Fitting a helical minibinder to the surface of TsaB

A binder at this site had to cover a shallow, greasy stretch of helix while coping with the charged side chains around it. Alanine and glycine leave little to grip, and the nearby arginines and lysines are costly to bury without a polar partner. The target was TsaB from Pseudomonadota, a tRNA threonylcarbamoyladenosine biosynthesis protein. Every structure and every effect on binding described here was predicted by computer, and none was measured.

Target sequence: MNLLAFETSSQQGSVAIQVDGKVTEKFMRSSKQQTRDLLPLTKTLLTEAKIKLTDLDGITFGRGPGSFTGLRIAAAVAQGLSLASELPLFPVSSLAAIAQGAWRSNQIINALVCVDAYMGEVFWGRFCIQDGLAHATSEECLGSPETVSSASLDTWSAVGNGFLSYELVLEKLVLNAESKHADAYPYARDLLPQAMADLAEGLGQYPEAATPVYLRSESAWKR

Starting binder: MEDKEFLKQLLKVFKQMKDHLPDLWVAKKNPDIPEEEREEYRKESRKIIEKLEKQIEKEIKKEEE

Computed backbone of the complex, before any changes:
């Protein structure tokens, strides 16, 4: 099974491909260059893997939460490619991708994921690895860093750049963590485990259903 | 993007998306949201799609070299 992956919800945007179990990944130069870099990086990955776009079984993308502009770029490219090639879409939580990456890199089973959402807030959630996949054990949240809680996690690690951006506010909470990984970002390669599971179950979506998740509702923005 | 013809098809798709997909994103998320907020979302989404169209045009030009 062959998947193309886009993750543009953070400043560490990337594109990845999985072909016959082999994962390769390339990073965008900056969050400001995502519209310029995303398609050329895709072409490079396909060329290096010696496959055509039509040899893919689907496209996964980080559906957020995260950067408004970044999420729309990934969704637009994924949906455009889907419409042009009839490939199914596999949207994956960007917070789940961070937890998945922490499992891949450091074997972290229980992650309290916290991402700087700017404007004095964080995106956050609690994740547990089950059968190699990151599962949310609570709803994904947007709120002030003071609201971040490990309540449902037993032994856990602090993961994501929210623990750097709000280090002083989160200091006491982090004292209870097994470890701290503030340089963890959502990467395109870490979308692939969930997307492969969804592909195997026939859970592909087409553009009308595969929309980004913002968490800052338009109603909240009005107030 | 294996060849120029696929990129031309992709450009055609993005031109069609510019007017339709932003509306779909707004309507599916928050159908009760005031129209002035929906229009800002549509406008921003159209700008993103237009930037992608321009990048696809640049990729088509590169394929000729």
């Amino acid at each position: 099974m062959n998947l193309l992956a886009f993750e543009t919800s953070s400043q560490q945007g990337s594109v990845a491909i999985q072909v016959d179990g082999k994962v390769t990944e390339k990073f965008m130069r900056s969050s400001k260059q995502q519209t310029r870099d995303l398609l050329p990086l895709t072409k490079t990955l396909l060329t290096e893997a010696k496959i055509k776009l039509t040899d893919l079984d689907g496209i996964t993308f980080g559906r957020g939460p995260g950067s408004f502009t970044g999420l729309r770029i990934a969704a637009a490219v994924a949906q455009g490619l889907s419409l042009a090639s009839e490939l199914p879409l596999f949207p994956v939580s960007s917070l789940a991708a961070i937890a998945q990456g922490a499992w891949r890199s450091n074997q972290i089973i229980n992650a309290l994921v916290c991402v700087d959402a700017y404007m004095g807030e964080v995106f956050w959630g609690r994740f547990c690895i089950q059968d190699g996949l990151a599962h949310a054990t609570s709803e994904e949240c947007l709120g002030s860093p003071e609201t971040v809680s490990s309540a449902s996690l037993d032994t856990w690690s602090a993961v994501g750049n929210g623990f750097l951006s709000y280090e002083l506010v989160l200091e006491k909470l982090v004292l209870n963590a097994e470890s701290k990984h503030a340089d963890a970002y959502p990467y395109a390669r870490d979308l692939l485990p969930q997307a492969m599971a969804d592909l195997a179950e026939g859970l592909g979506q087409y553009p009308e259903a595969a929309t980004p998740v913002y968490l800052r509702s338009e109603s909240a923005w009005k107030r | 993007m294996e060849d120029k013809e696929f990129l031309k098809q992709l450009l055609k798709v993005f031109k069609q998306m510019k007017d339709h997909l932003p509306d779909l994103w707004v309507a599916k998320k928050n159908p009760d949201i005031p129209e002035e907020e929906r229009e800002e979302y549509r406008k921003e989404s159209r700008k993103i799609i237009e930037k992608l169209e321009k990048q696809i045009e640049k990729e088509i030009k590169k394929e000729e070299e």

The binder had 65 residues, forming two helices joined by a loop. Its first helix lay along the target's Ala76, Gly80, Leu83 and Ala84, and its second ran past the target's Arg72, Thr35 and Lys43. A script chose the substitutions, and each round was compared with the parent, meaning the best design up to that point.

Round 1 tried I33Y/K51E, and the predicted interaction with the target benefited. In the binder's loop, Ile33 had made no lasting contact, and Tyr33 only grazed the target's Ser217 and Glu218. In the second helix, Lys51 had rested against the target's Thr35. Glu51 kept that contact and added a salt bridge to the target's Arg36. Swapping a positive charge for a negative one beside an arginine is a plausible source of the gain, but neither substitution was tested alone. Both were carried forward.

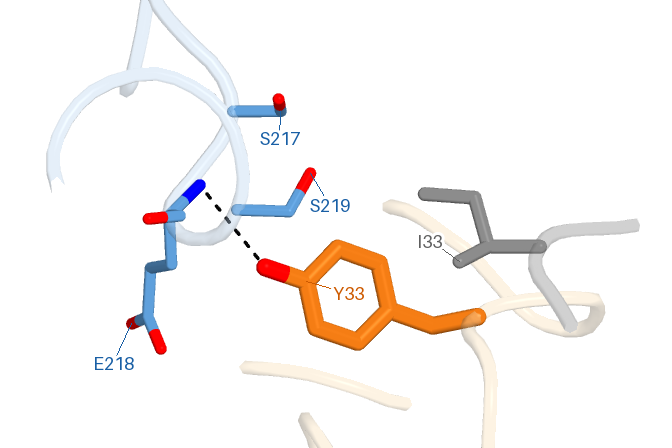
I33Y near the target's Ser217, Glu218 and Ser219, with the old side chain in gray, the new one in orange and target residues in blue. Throughout, dashed lines are the polar contacts of just the one model drawn; a bond that most other predictions lack is treated as absent in the text.

In round 2, E59K appeared to compromise binding in the model. Glu59, far along the second helix, had formed a salt bridge with the target's Lys43, whereas Lys59 found no stable partner. The reversal probably turned an attraction into a repulsion, and the parent kept its glutamate.

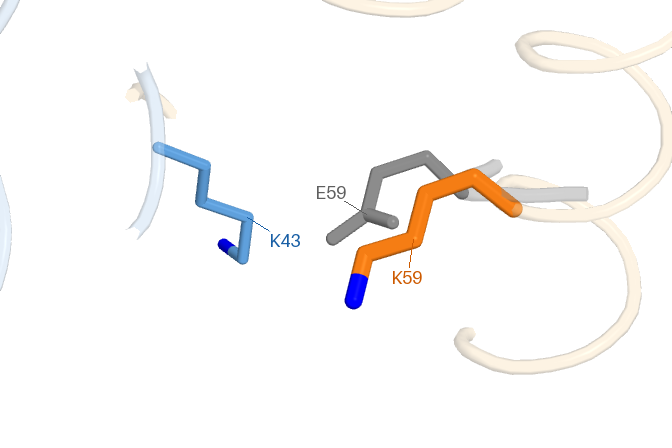
E59K beside the target's Lys43.

Round 3 introduced I48W, and the variant's predicted affinity decreased sharply. Ile48, in the middle of the second helix, had nestled against the target's Arg72 and Ile73. With tryptophan there, the complex could not be modelled reliably, so there were no new contacts to interpret. The indole may simply have been too large for the space, and the variant was dropped.

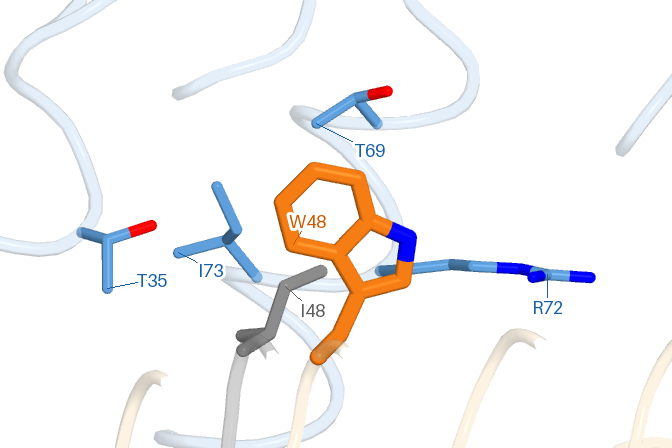
I48W with the target's Thr35, Thr69, Arg72 and Ile73.

S45A, in round 4, made for a worse predicted binder and was discarded. Ser45 of the second helix had only brushed the target's Arg72, and Ala45 lost even that. Farther along the helix, contacts with the target's Thr35, Arg36 and Leu39 also lapsed. A hydroxyl may suit the neighborhood of an arginine better than a bare methyl does, although so faint a contact is thin evidence.

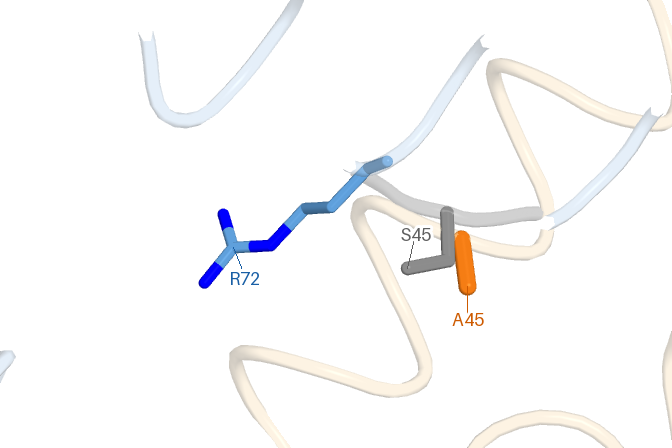
S45A next to the target's Arg72.

Round 5 brought I48P, which worsened modelled binding severely. Where Ile48 had sat firmly against the target's Arg72 and Ile73, proline made only glancing contact with them and with Thr35. The binder's Glu51, one turn away, lost its salt bridge to the target's Arg36. Proline lacks a backbone NH and tends to distort a helix, which probably compounded the lost packing. Together with the tryptophan result, this suggested a need for a medium-sized, helix-compatible side chain, and Ile48 stayed.

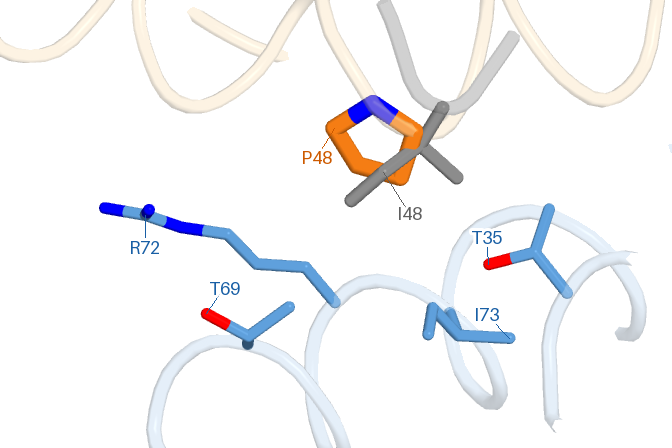
I48P with the target's Thr35, Thr69, Arg72 and Ile73.

The substitution in round 6 was H20W, and it improved predicted affinity. His20 in the first helix had not engaged the target consistently, but Trp20 lay against the target's Leu83. A broad indole can cover an exposed leucine that a smaller, more polar imidazole leaves wet, which likely helped. The second helix also resettled: the Ser45 side chain and Tyr41 backbone hydrogen-bonded to the target's Arg72, and Ile48 reached the target's Thr69. The same peripheral contacts that had lapsed with S45A lapsed here, so their loss alone was a poor guide to the outcome. This variant became the parent.

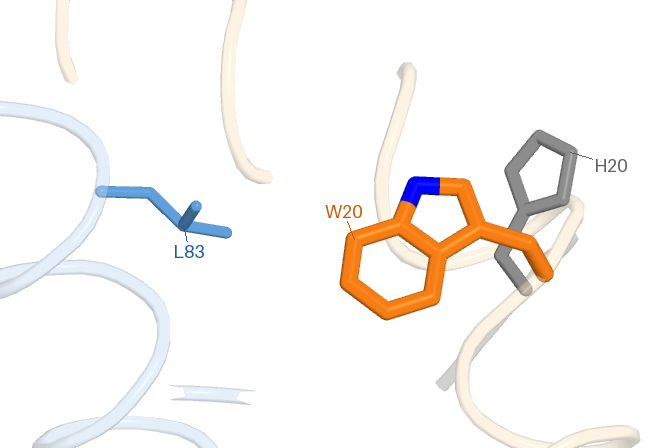
H20W beside the target's Leu83.

With F14M in round 7, the computed interaction suffered badly. Phe14, in the first helix, had covered the target's Ala76 and Gly80, while Met14 reached only Ala76. Glycine has no side chain, so it leaves a flat patch of helix that an aromatic ring can lie against. Methionine is also hydrophobic, but it apparently could not supply that shape. Phe14 was retained.

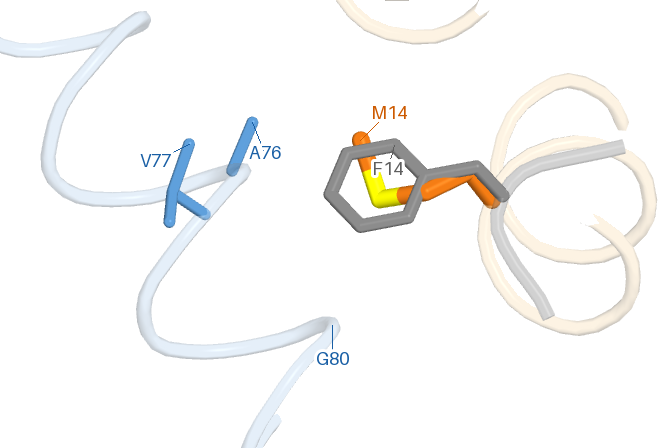
F14M with the target's Ala76, Val77 and Gly80.

For round 8 the model indicated that K29H was roughly neutral. Lys29, in the binder's loop, had no persistent target contact in this parent. His29 leaned against the target's Tyr214, while the binder's Gln55 lost touch with the target's Pro40. The new ring contact brought no net gain, and the parent was unchanged.

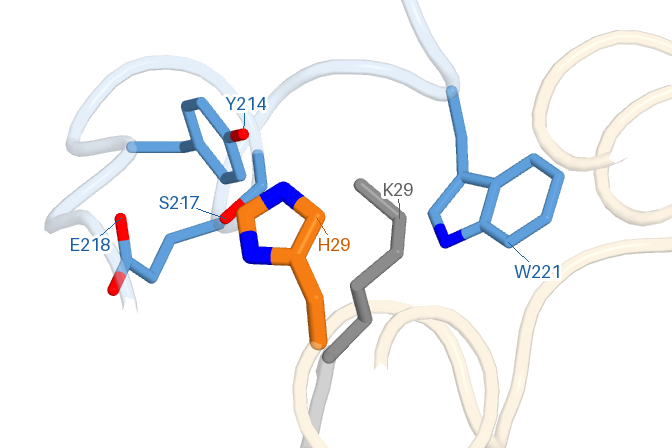
K29H near the target's Tyr214, Ser217, Glu218 and Trp221.

Round 9 combined L10A/K29Y, and predicted affinity decreased. Leu10 in the first helix had met the target's Leu81, whereas Ala10 merely skimmed the target's Ala84. The binder's Met17 also came away from the target's Leu83. Tyr29 reached the target's Tyr214, much as histidine had. That resemblance makes the shortened leucine the likelier culprit, though the pair was never separated. Neither substitution was kept.

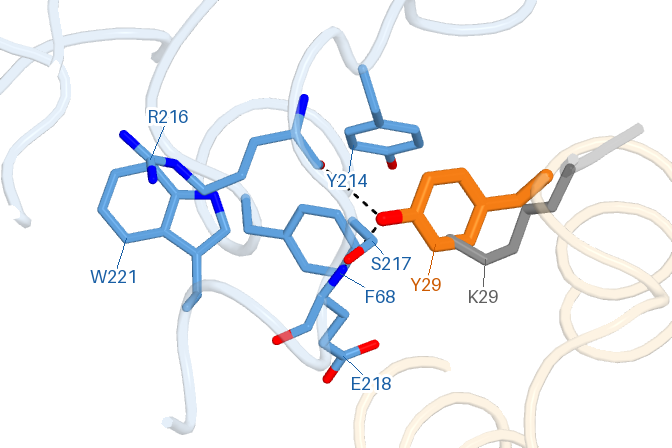
K29Y with the target's Phe68, Tyr214, Arg216, Ser217, Glu218 and Trp221.

In round 10, I49N made for a far worse binder by prediction and was rejected. Ile49 of the second helix had only marginal contact with the target's Ala76, yet the asparagine variant gave no trustworthy bound structure. So little contact does not explain so large an effect. The isoleucine may have helped hold the binder's helices together, a job for which a polar amide with low helix propensity is poorly suited.

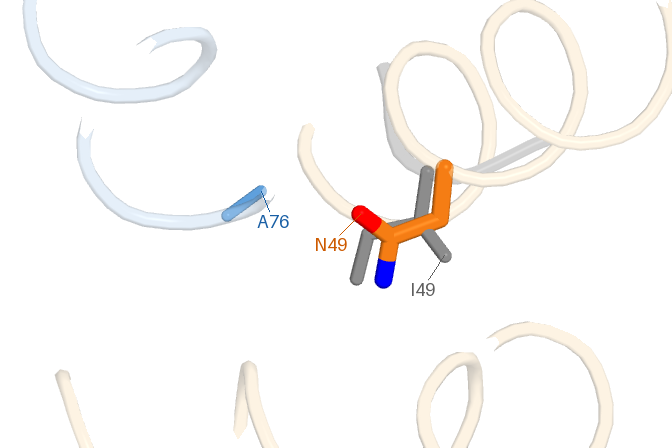
I49N near the target's Ala76.

Round 11 tested W25K, which tended to worsen modelled binding. Trp25, late in the first helix, had spread across the target's Arg72, Ala75, Ala76 and Thr211 and hydrogen-bonded to its Gln79. Lys25 gave all of that up and lay against the target's Glu208 instead. The binder's Phe14 also lost the target's Ala76. The lysine seemed to replace neither the ring's packing nor its polar bond, and the parent stood.

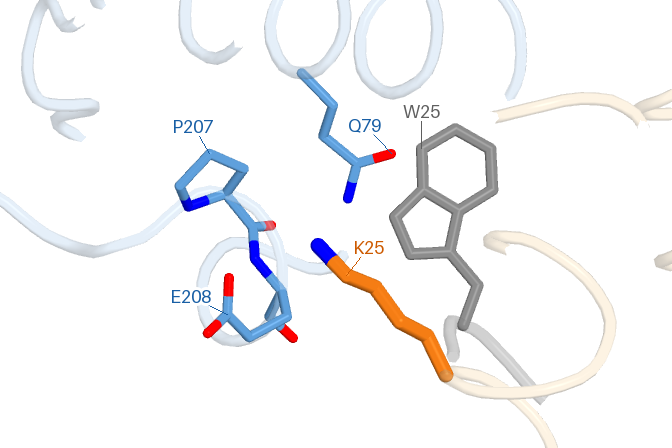
W25K with the target's Gln79, Pro207 and Glu208, the old binder overlaid on the new pose.

Round 12 paired W25N/S45T, which left predicted affinity about where it was. Asn25 gave up the indole's broad coverage but preserved the hydrogen bond to the target's Gln79. It also touched the target's Pro212 and made a backbone hydrogen bond with Tyr214. Thr45 kept only a faint contact with the target's Arg72, where serine had hydrogen-bonded. A large ring at 25 was therefore not indispensable, at least alongside Thr45. The contrast with lysine hints that the Gln79 bond mattered, although the separate effects of the pair remain unknown. It was not adopted.

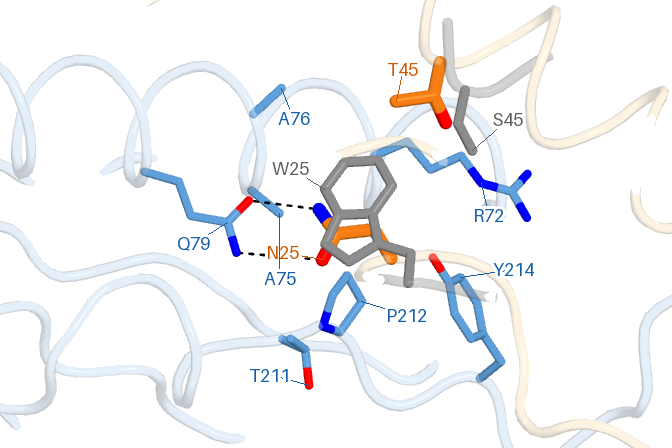
W25N/S45T among the target's Arg72, Ala75, Ala76, Gln79, Thr211, Pro212 and Tyr214.

With K29M in round 13, the predicted interaction benefited. Neither lysine nor methionine held a contact with the target from this loop position. Elsewhere, the binder's Trp25 gained the target's Pro212, and its Tyr41 gained the target's Phe68. Methionine may have helped the loop settle and so repositioned its neighbors, but the contacts give no direct explanation. Removing the charge seems insufficient by itself, since histidine had brought no gain. Met29 went into the new parent.

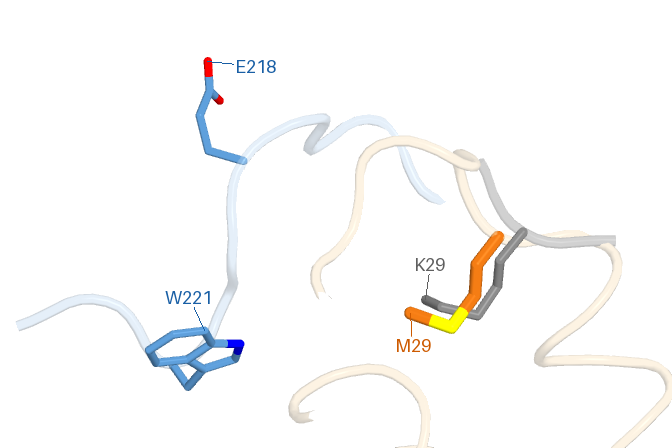
K29M near the target's Glu218 and Trp221.

Round 14 made F14V, which appeared to weaken binding in the model. Val14 had no sustained target contact, leaving the Ala76 and Gly80 patch without its ring. The binder's Trp25 also lost its hydrogen bond to the target's Gln79. As with methionine, hydrophobicity without phenylalanine's flat face seemed inadequate, and the substitution was set aside.

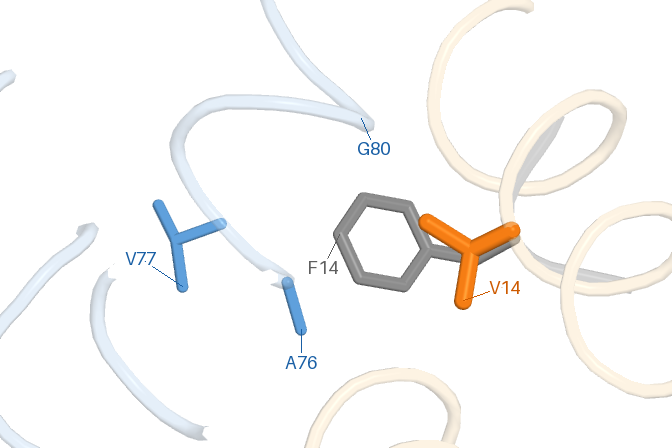
F14V with the target's Ala76, Val77 and Gly80.

In round 15, the Q9Y/Y41F variant's predicted affinity was essentially maintained. In the first helix, Tyr9 made fuller contact with the target's Ala84 than Gln9 had. In the second, Phe41 kept tyrosine's contacts with the target's Phe68, Arg72 and Tyr214, including the backbone hydrogen bond to Arg72. It lost the hydrogen bond to Tyr214 but reached the target's Trp221. The hydroxyl may have been dispensable, or its loss may have been offset by Tyr9. The parent was retained.

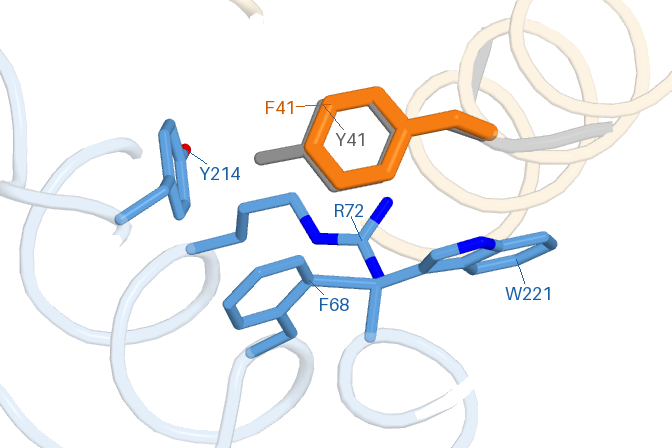
Y41F with the target's Phe68, Arg72, Tyr214 and Trp221.

The best design overall came from round 13 and carried H20W/K29M/I33Y/K51E. It was predicted to bind far better than the starting design, with a confidently modelled interface.

Final binder: MEDKEFLKQLLKVFKQMKDWLPDLWVAKMNPDYPEEEREEYRKESRKIIEELEKQIEKEIKKEEE

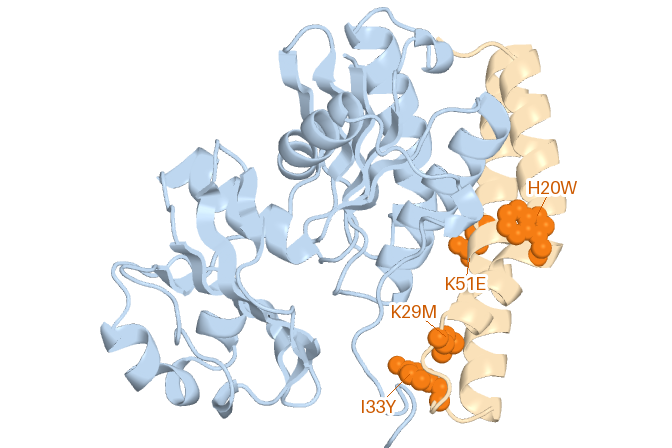
The final complex, with the target in pale blue, the binder in pale orange and side chains that differ from the start as orange spheres.

On the binder's first helix, the predictions favored a flat aromatic ring at 14 over the target's Ala76 and Gly80, tryptophan at 20 against the target's Leu83, and probably a full-sized hydrophobe at 10 against the target's Leu81. Position 25 did best with a side chain able to hydrogen-bond to the target's Gln79. In the loop they favored methionine at 29, for unclear reasons.

On the second helix, they favored isoleucine at both 48 and 49, serine at 45 beside the target's Arg72, and an acid at 59 facing the target's Lys43. Both aromatics tried at 41 covered the target's Phe68, Arg72 and Tyr214. Tyr33 and Glu51 were supported only as a pair: in the final model Tyr33 hydrogen-bonded to the backbone of the target's Arg216, while Glu51 touched the target's Thr35 but no longer bridged to Arg36. The predictions argued against lysine at 25 or 59, alanine at 45, and above all methionine at 14, tryptophan or proline at 48, and asparagine at 49.